# A nanobody against a gammaproteobacterial thioesterase

Target thioesterase sequence: MKTTRHHERFPDLEQLRELPVQLDYVIPPEWEDRNGHVNVQFYLALFELGGWKVLEEAGVDEDWFRRHAYSFFDLEHHLHYLAEIRVGERVTTYNRVVGRSAKRFHGMYYIVNKTRGRLAGTLEYISNGVDMNLRRTAPMPDELSRALDRLHAAHQRLSWAPQLCGLMAS

Starting nanobody (VHH) sequence: EVQLQESGGGLVQAGGSLRLSCAASGSIGFHHLLGWYRQAPGKQREVVAVITYGGTTAYVDSVKGRFTISRDNAKNTVYLQMNSLKPEDTAVYYCNVENTSNGGKSEWGKGTLVTVSS

A model of the two together, with the target as the first chain:
Amino acid sequence: MKTTRHHERFPDLEQLRELPVQLDYVIPPEWEDRNGHVNVQFYLALFELGGWKVLEEAGVDEDWFRRHAYSFFDLEHHLHYLAEIRVGERVTTYNRVVGRSAKRFHGMYYIVNKTRGRLAGTLEYISNGVDMNLRRTAPMPDELSRALDRLHAAHQRLSWAPQLCGLMAS
Amino acid sequence: EVQLQESGGGLVQAGGSLRLSCAASGSIGFHHLLGWYRQAPGKQREVVAVITYGGTTAYVDSVKGRFTISRDNAKNTVYLQMNSLKPEDTAVYYCNVENTSNGGKSEWGKGTLVTVSS
């Protein structure tokens, strides 16, 4: 049974820097809510921009997905909103591969407000692989599954464990 | 390197509609934010709408409810549907790819002129 206090279990910024940076971006004005803060829906935008970048090192980018008619559709998100982000502030993001099955990818995405030196959010996710021609779930092509297995092996060697909600499985 | 080719601009009467298209080619990744910007005569270039690979959008307030950005990931093409056009929408519209992994460096299309007559 997992019992976790959110703030005591999140990685610190030094630990997160052990992962490659996925996104490094200054928040633009169009993401502003009425109070000059980033609208919470744009935490998902940060994930969409940086969440799959982890695959690009293995040659799996938008062109790869287009050529193979394959994509991921997210099934589950578990979000923590830990600190606000304002327009004009810099964010960096990190993605930890937790595991995968034949057709599902499980990970933890971290959003850091670099301007303020704070972990701003976390997003645990399950993404489902989809054949885009048939519009149905499908196993990962071998190239993709091998890329994820290499990333997972590398991420398992980190000295810290991801804080998982305990409700997701690939 | 990313290359962008816009189409669909033209002359339209106020209240009318246009659809802009931008075909993107080259090395596009998930961290690239696609979008439309516009520059009216004598004004600075401004964002109109942006879209992520997963379909999250943002708009400048002046076009909300009238303009819709969309993308076709299979064709690597982004669209701007412009409805209820007003004379103040007259501008050169530019397709943009912003690299969010390196501080937001952008690549730009050549632009397409939209003229809205009263």

Residues are numbered sequentially along each chain, not by an antibody scheme. The target's site combined a helical face, including E48, L49, W52, E56 and E62, with neighboring strands and loops. At the start, the binder's CDR1 lay against the target's L49 to F65 stretch, CDR2 against its F42, A45 and E48, and CDR3 along its D24 and Y25. All structures and binding effects here are model predictions, and experiments might show something different.

1. The binder substitutions Y53L and G104R lowered predicted affinity relative to the starting design. In CDR2, Y53 had rested against target E62, which leucine hardly reached. In CDR3, R104 packed against target Y25, which glycine had only grazed, but binder F30 lost target F65. The lost packing may have outweighed the gain.

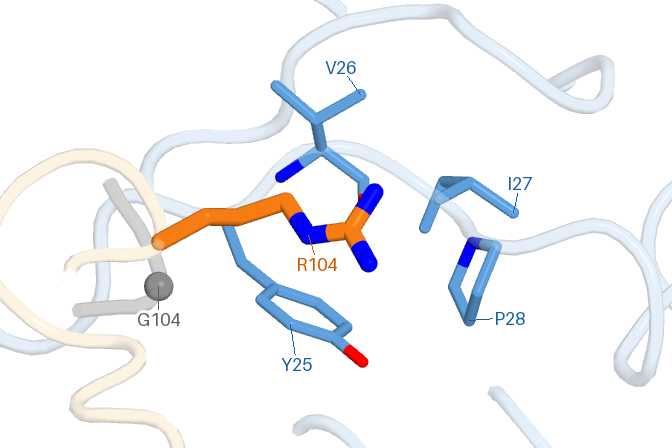
G104R beside target Y25, V26, I27 and P28, with the old residue gray, the new one orange and the target blue. These views use one predicted model apiece and draw its polar contacts as dashes; only those that persist from model to model count as bonds in the text.

2. With F30Y and T52R, computed binding went down sharply. In CDR1, F30 had packed against target W52, E62 and F65, while T52 in CDR2 had hydrogen-bonded to target E48 and touched L49. The variant could not be placed reliably, so no new contacts explained the fall.

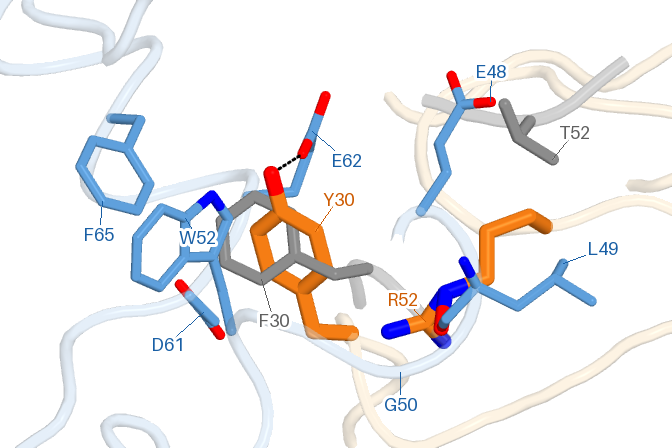
F30Y and T52R near target E48, L49, W52, E62 and F65.

3. F30H with V50A was strongly disfavored by the calculation. H30 kept target W52 and hydrogen-bonded to E62, but lost F65 and the backbone bond to E56. In CDR2, A50 packed against target E30, which valine had only brushed. A polar ring may have been a poor replacement for phenylalanine among aromatic neighbors, although V50A could also have contributed.

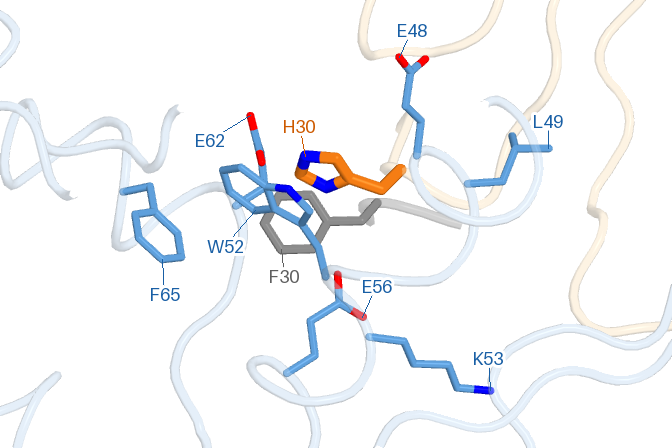
F30H among target W52, E56, E62 and F65.

4. The predicted effect of L33I and T56D was strongly negative. L33 in CDR1 had touched target L49, and T56 in CDR2 had packed against target F42 and A45 while hydrogen-bonding to E48. No dependable pose emerged, but an aspartate there would plausibly repel that glutamate.

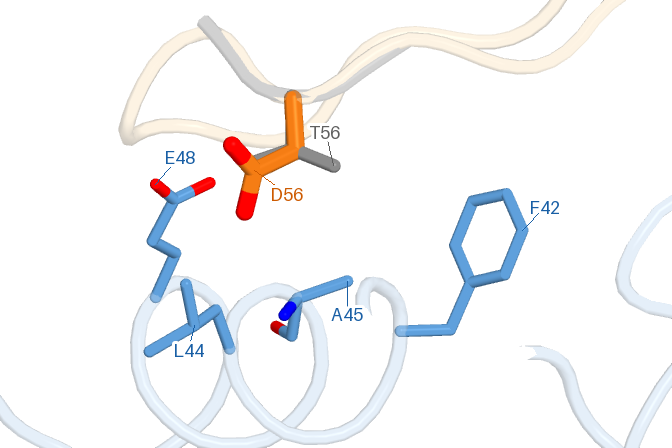
T56D, laid onto the earlier design's pose, near target F42, L44, A45 and E48.

5. Predicted affinity fell steeply with G29T and G103H. G29 in CDR1 had skimmed target E56 and E62, and G103 in CDR3 had formed a backbone hydrogen bond with target D24. The variant's placement was uncertain. Either loop may have needed glycine's small size or backbone freedom.

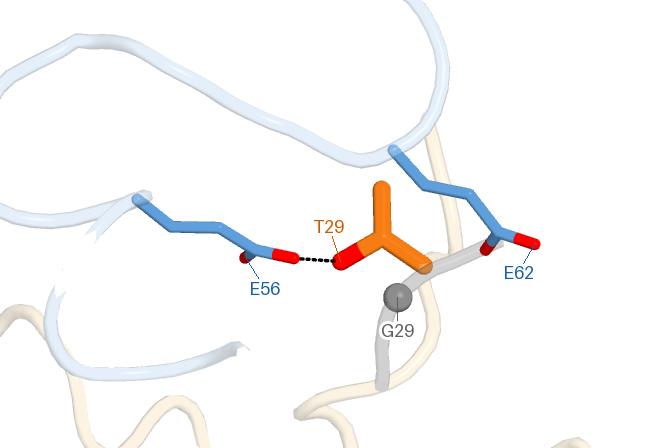
G29T near target E56 and E62.

6. G54R and S106R raised computed binding, and this variant became the best design so far. In CDR2, G54 had scarcely met target E48, whereas arginine packed along E48 and W52 and formed a salt bridge with D74. In CDR3, S106 had lacked a steady partner, whereas arginine touched target P28 and paired with E30. Long, positive side chains appeared to suit these acidic spots, though their separate contributions were unknown.

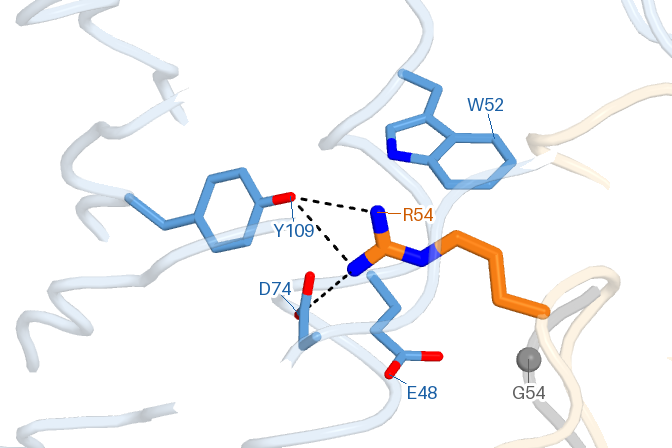
G54R with target E48, W52, D74 and Y109.

7. On that new background, A58Y and E98Y were heavily disfavored by the calculation. A58 in CDR2 had sat against target Q41 and F42, and E98 in CDR3 had packed against and hydrogen-bonded to target Y25. With no trustworthy pose, crowding by the large rings and loss of that bond remained only possibilities.

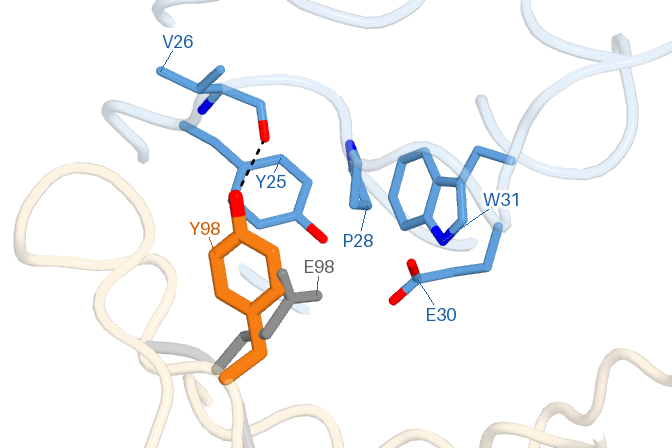
E98Y near target Y25, V26, P28, E30 and W31.

8. Computed binding dropped a long way with S27D and R54T, and the complex could not be modelled confidently. S27 in CDR1 had made no lasting contact. Threonine was presumably too short to keep R54's packing on target E48 and W52 or to reach D74, and the added aspartate may have been unwelcome near an acidic surface.

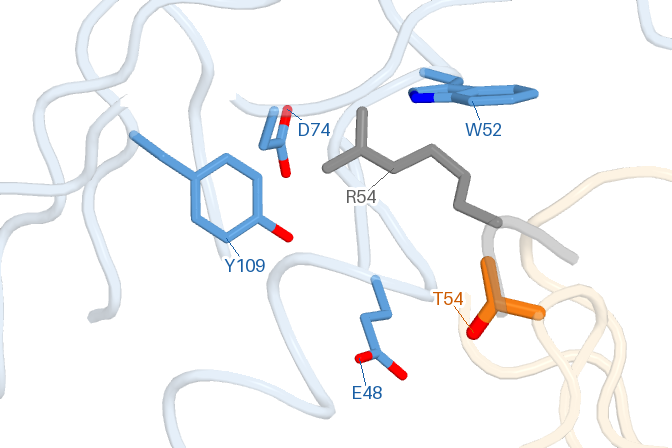
R54T near target E48, W52, D74 and Y109.

9. G104Q alone raised predicted affinity and was carried forward. Glycine had barely met target D24 and Y25, while glutamine packed against Y25 and V26 and hydrogen-bonded to the V26 backbone. Binder G103 lost its bond to target D24, and binder Y53 gained one to target E62. The neutral amide seemed well matched to the strand's exposed backbone.

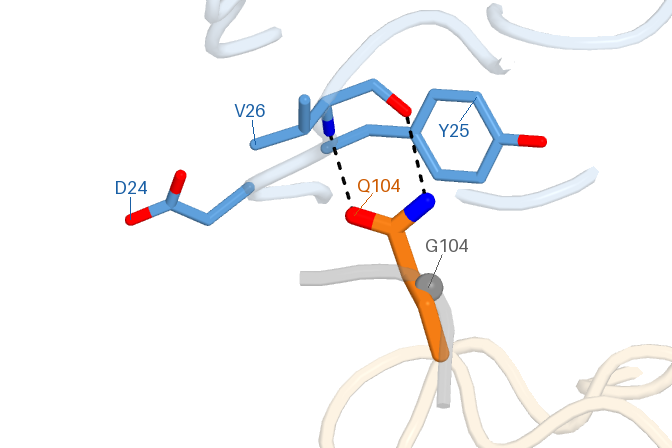
G104Q beside target D24, Y25 and V26.

10. For E98V with Q104I, the predicted effect was large and negative. E98 had hydrogen-bonded to target Y25, and Q104 to the backbone of target V26. No reliable pose was found, but neither hydrocarbon side chain could have made those bonds, suggesting that this strand needed polar partners as well as packing.

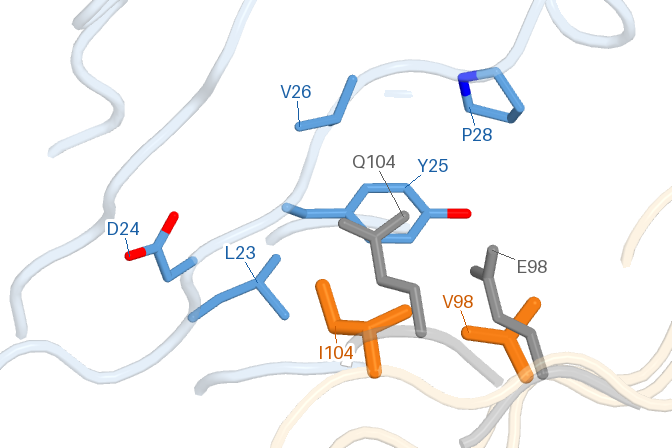
Q104I and E98V near target L23, D24, Y25, V26 and P28.

11. T56V and T100V were favored by the calculation, giving a new best design so far. V56 kept threonine's contact with target L44 and packed against E48 instead of hydrogen-bonding to it. V100 in CDR3 touched target L23, Y25 and L49, just as threonine had. Binder R54 gained target F72, while binder T52 and Y53 lost their bonds to target E48 and E62. Swapping hydroxyls for methyls preserved shape and probably suited these leucine-lined surroundings, though neither substitution was tested alone.

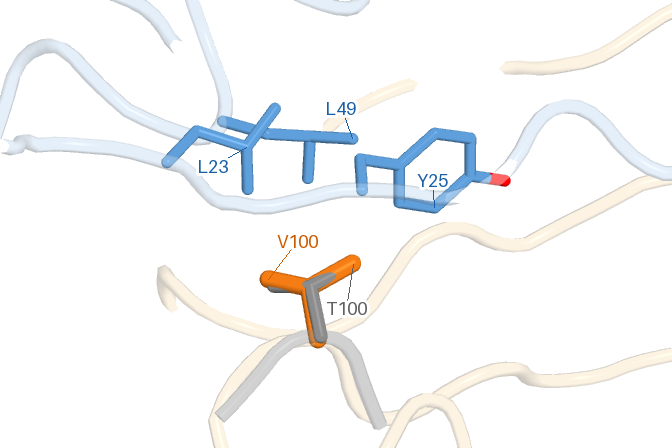
T100V against target L23, Y25 and L49.

12. With T52R and Y59Q, predicted affinity fell greatly. T52 had nestled against target A45, E48 and L49, and Y59 in CDR2 had bonded to target Q41 through its backbone. The pose was unresolved, but arginine was the likelier culprit, since a backbone bond need not depend on the side chain.

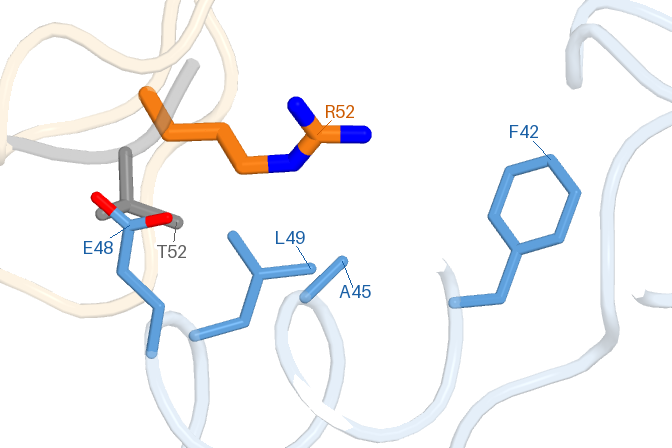
T52R near target F42, A45, E48 and L49.

13. T52K by itself sent computed binding far down and left no credible pose. This single change showed that a positive charge near target E48 was not automatically helpful. The space that threonine occupied against target A45 and L49 was probably too tight and nonpolar for lysine.

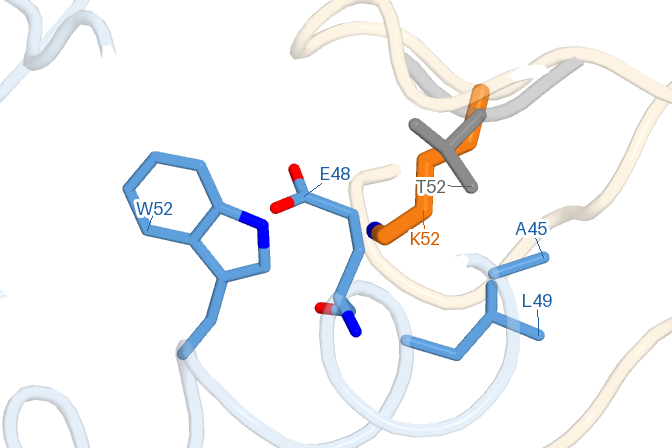
T52K, laid onto the earlier design's pose, near target A45, E48, L49 and W52.

14. The calculation strongly disfavored F30K with T52R. K30 gave up phenylalanine's packing on target W52 and F65 and only grazed D61 and E62. R52 kept target L49, bonded to the E48 backbone and formed a salt bridge with E62, but lost A45. Binder H31 also lost target E56, and framework R45 its salt bridge to target E30. The new charge pair apparently could not repay these losses.

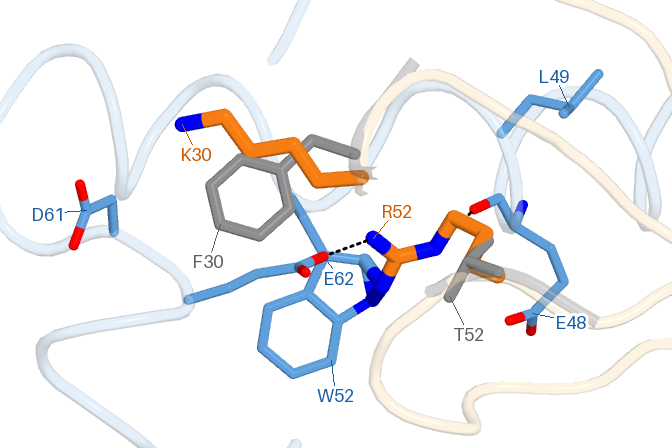
F30K and T52R, with the old binder laid onto the new pose, near target E48, L49, W52, D61 and E62.

15. Y53Q and Y59E left predicted affinity about the same, and they were not kept. Y53 had only brushed target E62 and R66, and glutamine found no steady partner. E59 retained the backbone bond to target Q41, so neither tyrosine ring seemed essential by this stage. Binder F30 and R54 lost some aromatic contacts, perhaps offset by binder H31 gaining target L49 and G50.

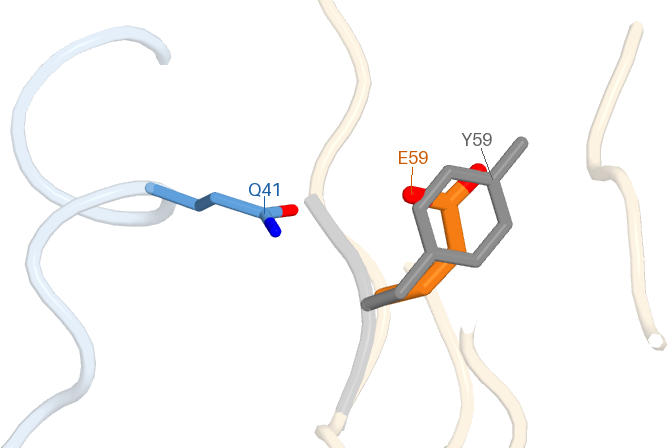
Y59E beside target Q41.

16. Computed binding went down with H31G and R54L. H31 in CDR1 had packed against and hydrogen-bonded to target E56, whereas glycine merely skimmed W52. Leucine kept target E48 packing but lost arginine's salt bridges to E48 and D74 and its contacts with W52 and F72. Both changes removed partners for acidic residues, and either could have caused the decline.

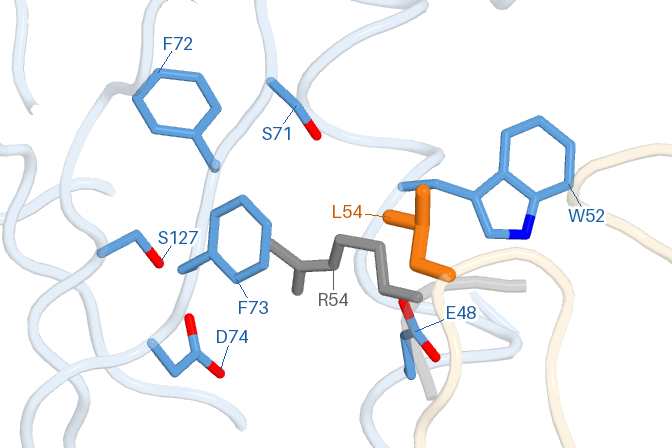
R54L near target E48, W52, F72 and D74.

17. F30Y with R54W had a strongly negative predicted effect. Y30 kept target W52 and E62 and gained a hydrogen bond to E56, but lost F65. W54 packed against target E48 and W52, yet lacked the salt bridges and the F72 contacts. Aromatic bulk seemingly did not replace arginine's charge, though tyrosine may have shared the blame.

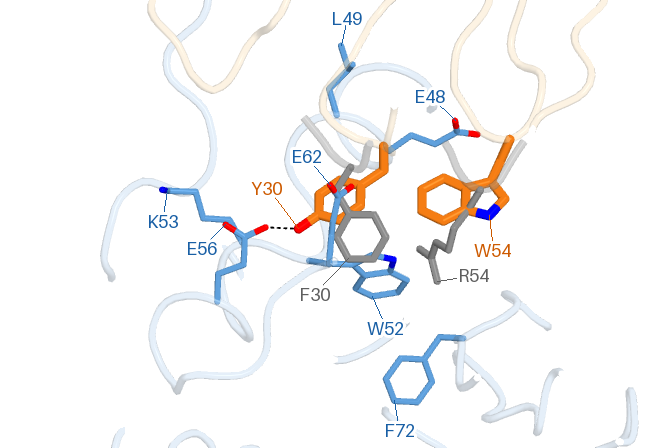
F30Y and R54W near target E48, W52, E56, E62 and F72.

18. Predicted affinity fell markedly with G29N and L33S. N29, like glycine, hardly touched target E62. L33 had packed against target W31 and L49, while serine barely reached L49. Binder F30 lost target F65 and its backbone bond to E62, and framework Y37 traded its bond to target W31 for one to E30. Lost hydrophobic packing was a plausible cause, as was a disturbed CDR1 backbone.

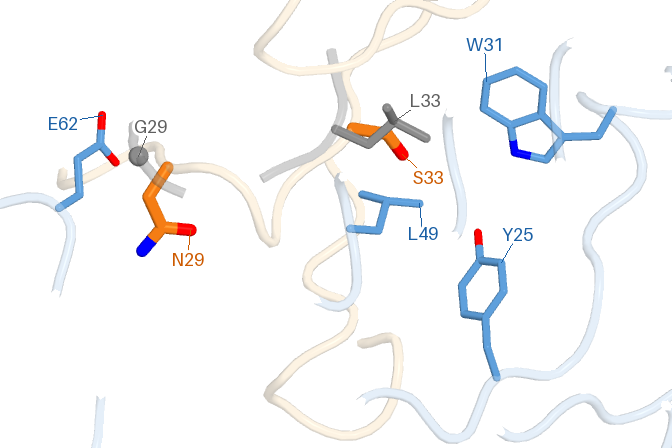
L33S and G29N near target Y25, W31, L49 and E62.

The best design overall was variant 11, carrying G54R, T56V, T100V, G104Q and S106R. Its computed binding was far better than the starting design's, and its interface was predicted with confidence.

Final nanobody sequence: EVQLQESGGGLVQAGGSLRLSCAASGSIGFHHLLGWYRQAPGKQREVVAVITYRGVTAYVDSVKGRFTISRDNAKNTVYLQMNSLKPEDTAVYYCNVENVSNGQKREWGKGTLVTVSS

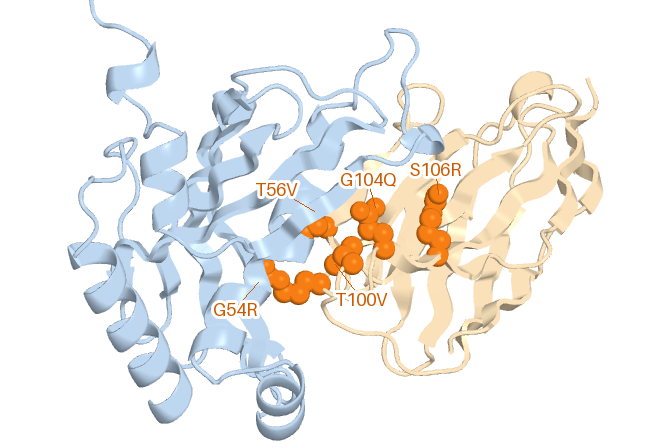
The final complex, with the target pale blue, the binder pale orange and side chains that differ from the start as orange spheres.

Against this target, the predictions favored hydrophobic packing combined with well-placed polar groups. In CDR1, binder F30 lay against target W52 and F65, H31 bonded to target E56, and L33 covered target W31 and L49. The favored design had arginine at binder position 54 for target E48 and D74 and at 106 for target E30, a residue also contacted by the binder's framework Y37, R45 and V47. Compact side chains suited binder positions 52, 56, 58 and 100, with valine at 56 and 100. Along the target's Y25 and V26, the predictions favored the hydrogen-bonding side chains of binder E98 and Q104.

The calculation disfavored long, basic residues at binder position 52. It also disfavored variants that replaced F30, L33, R54 or E98, put aspartate at 56 or tyrosine at 58, or altered G29 or G103, although those warnings rest on paired substitutions. Despite the target's acidic surface, added positive charge appeared to help predicted binding only where it fitted without displacing existing packing.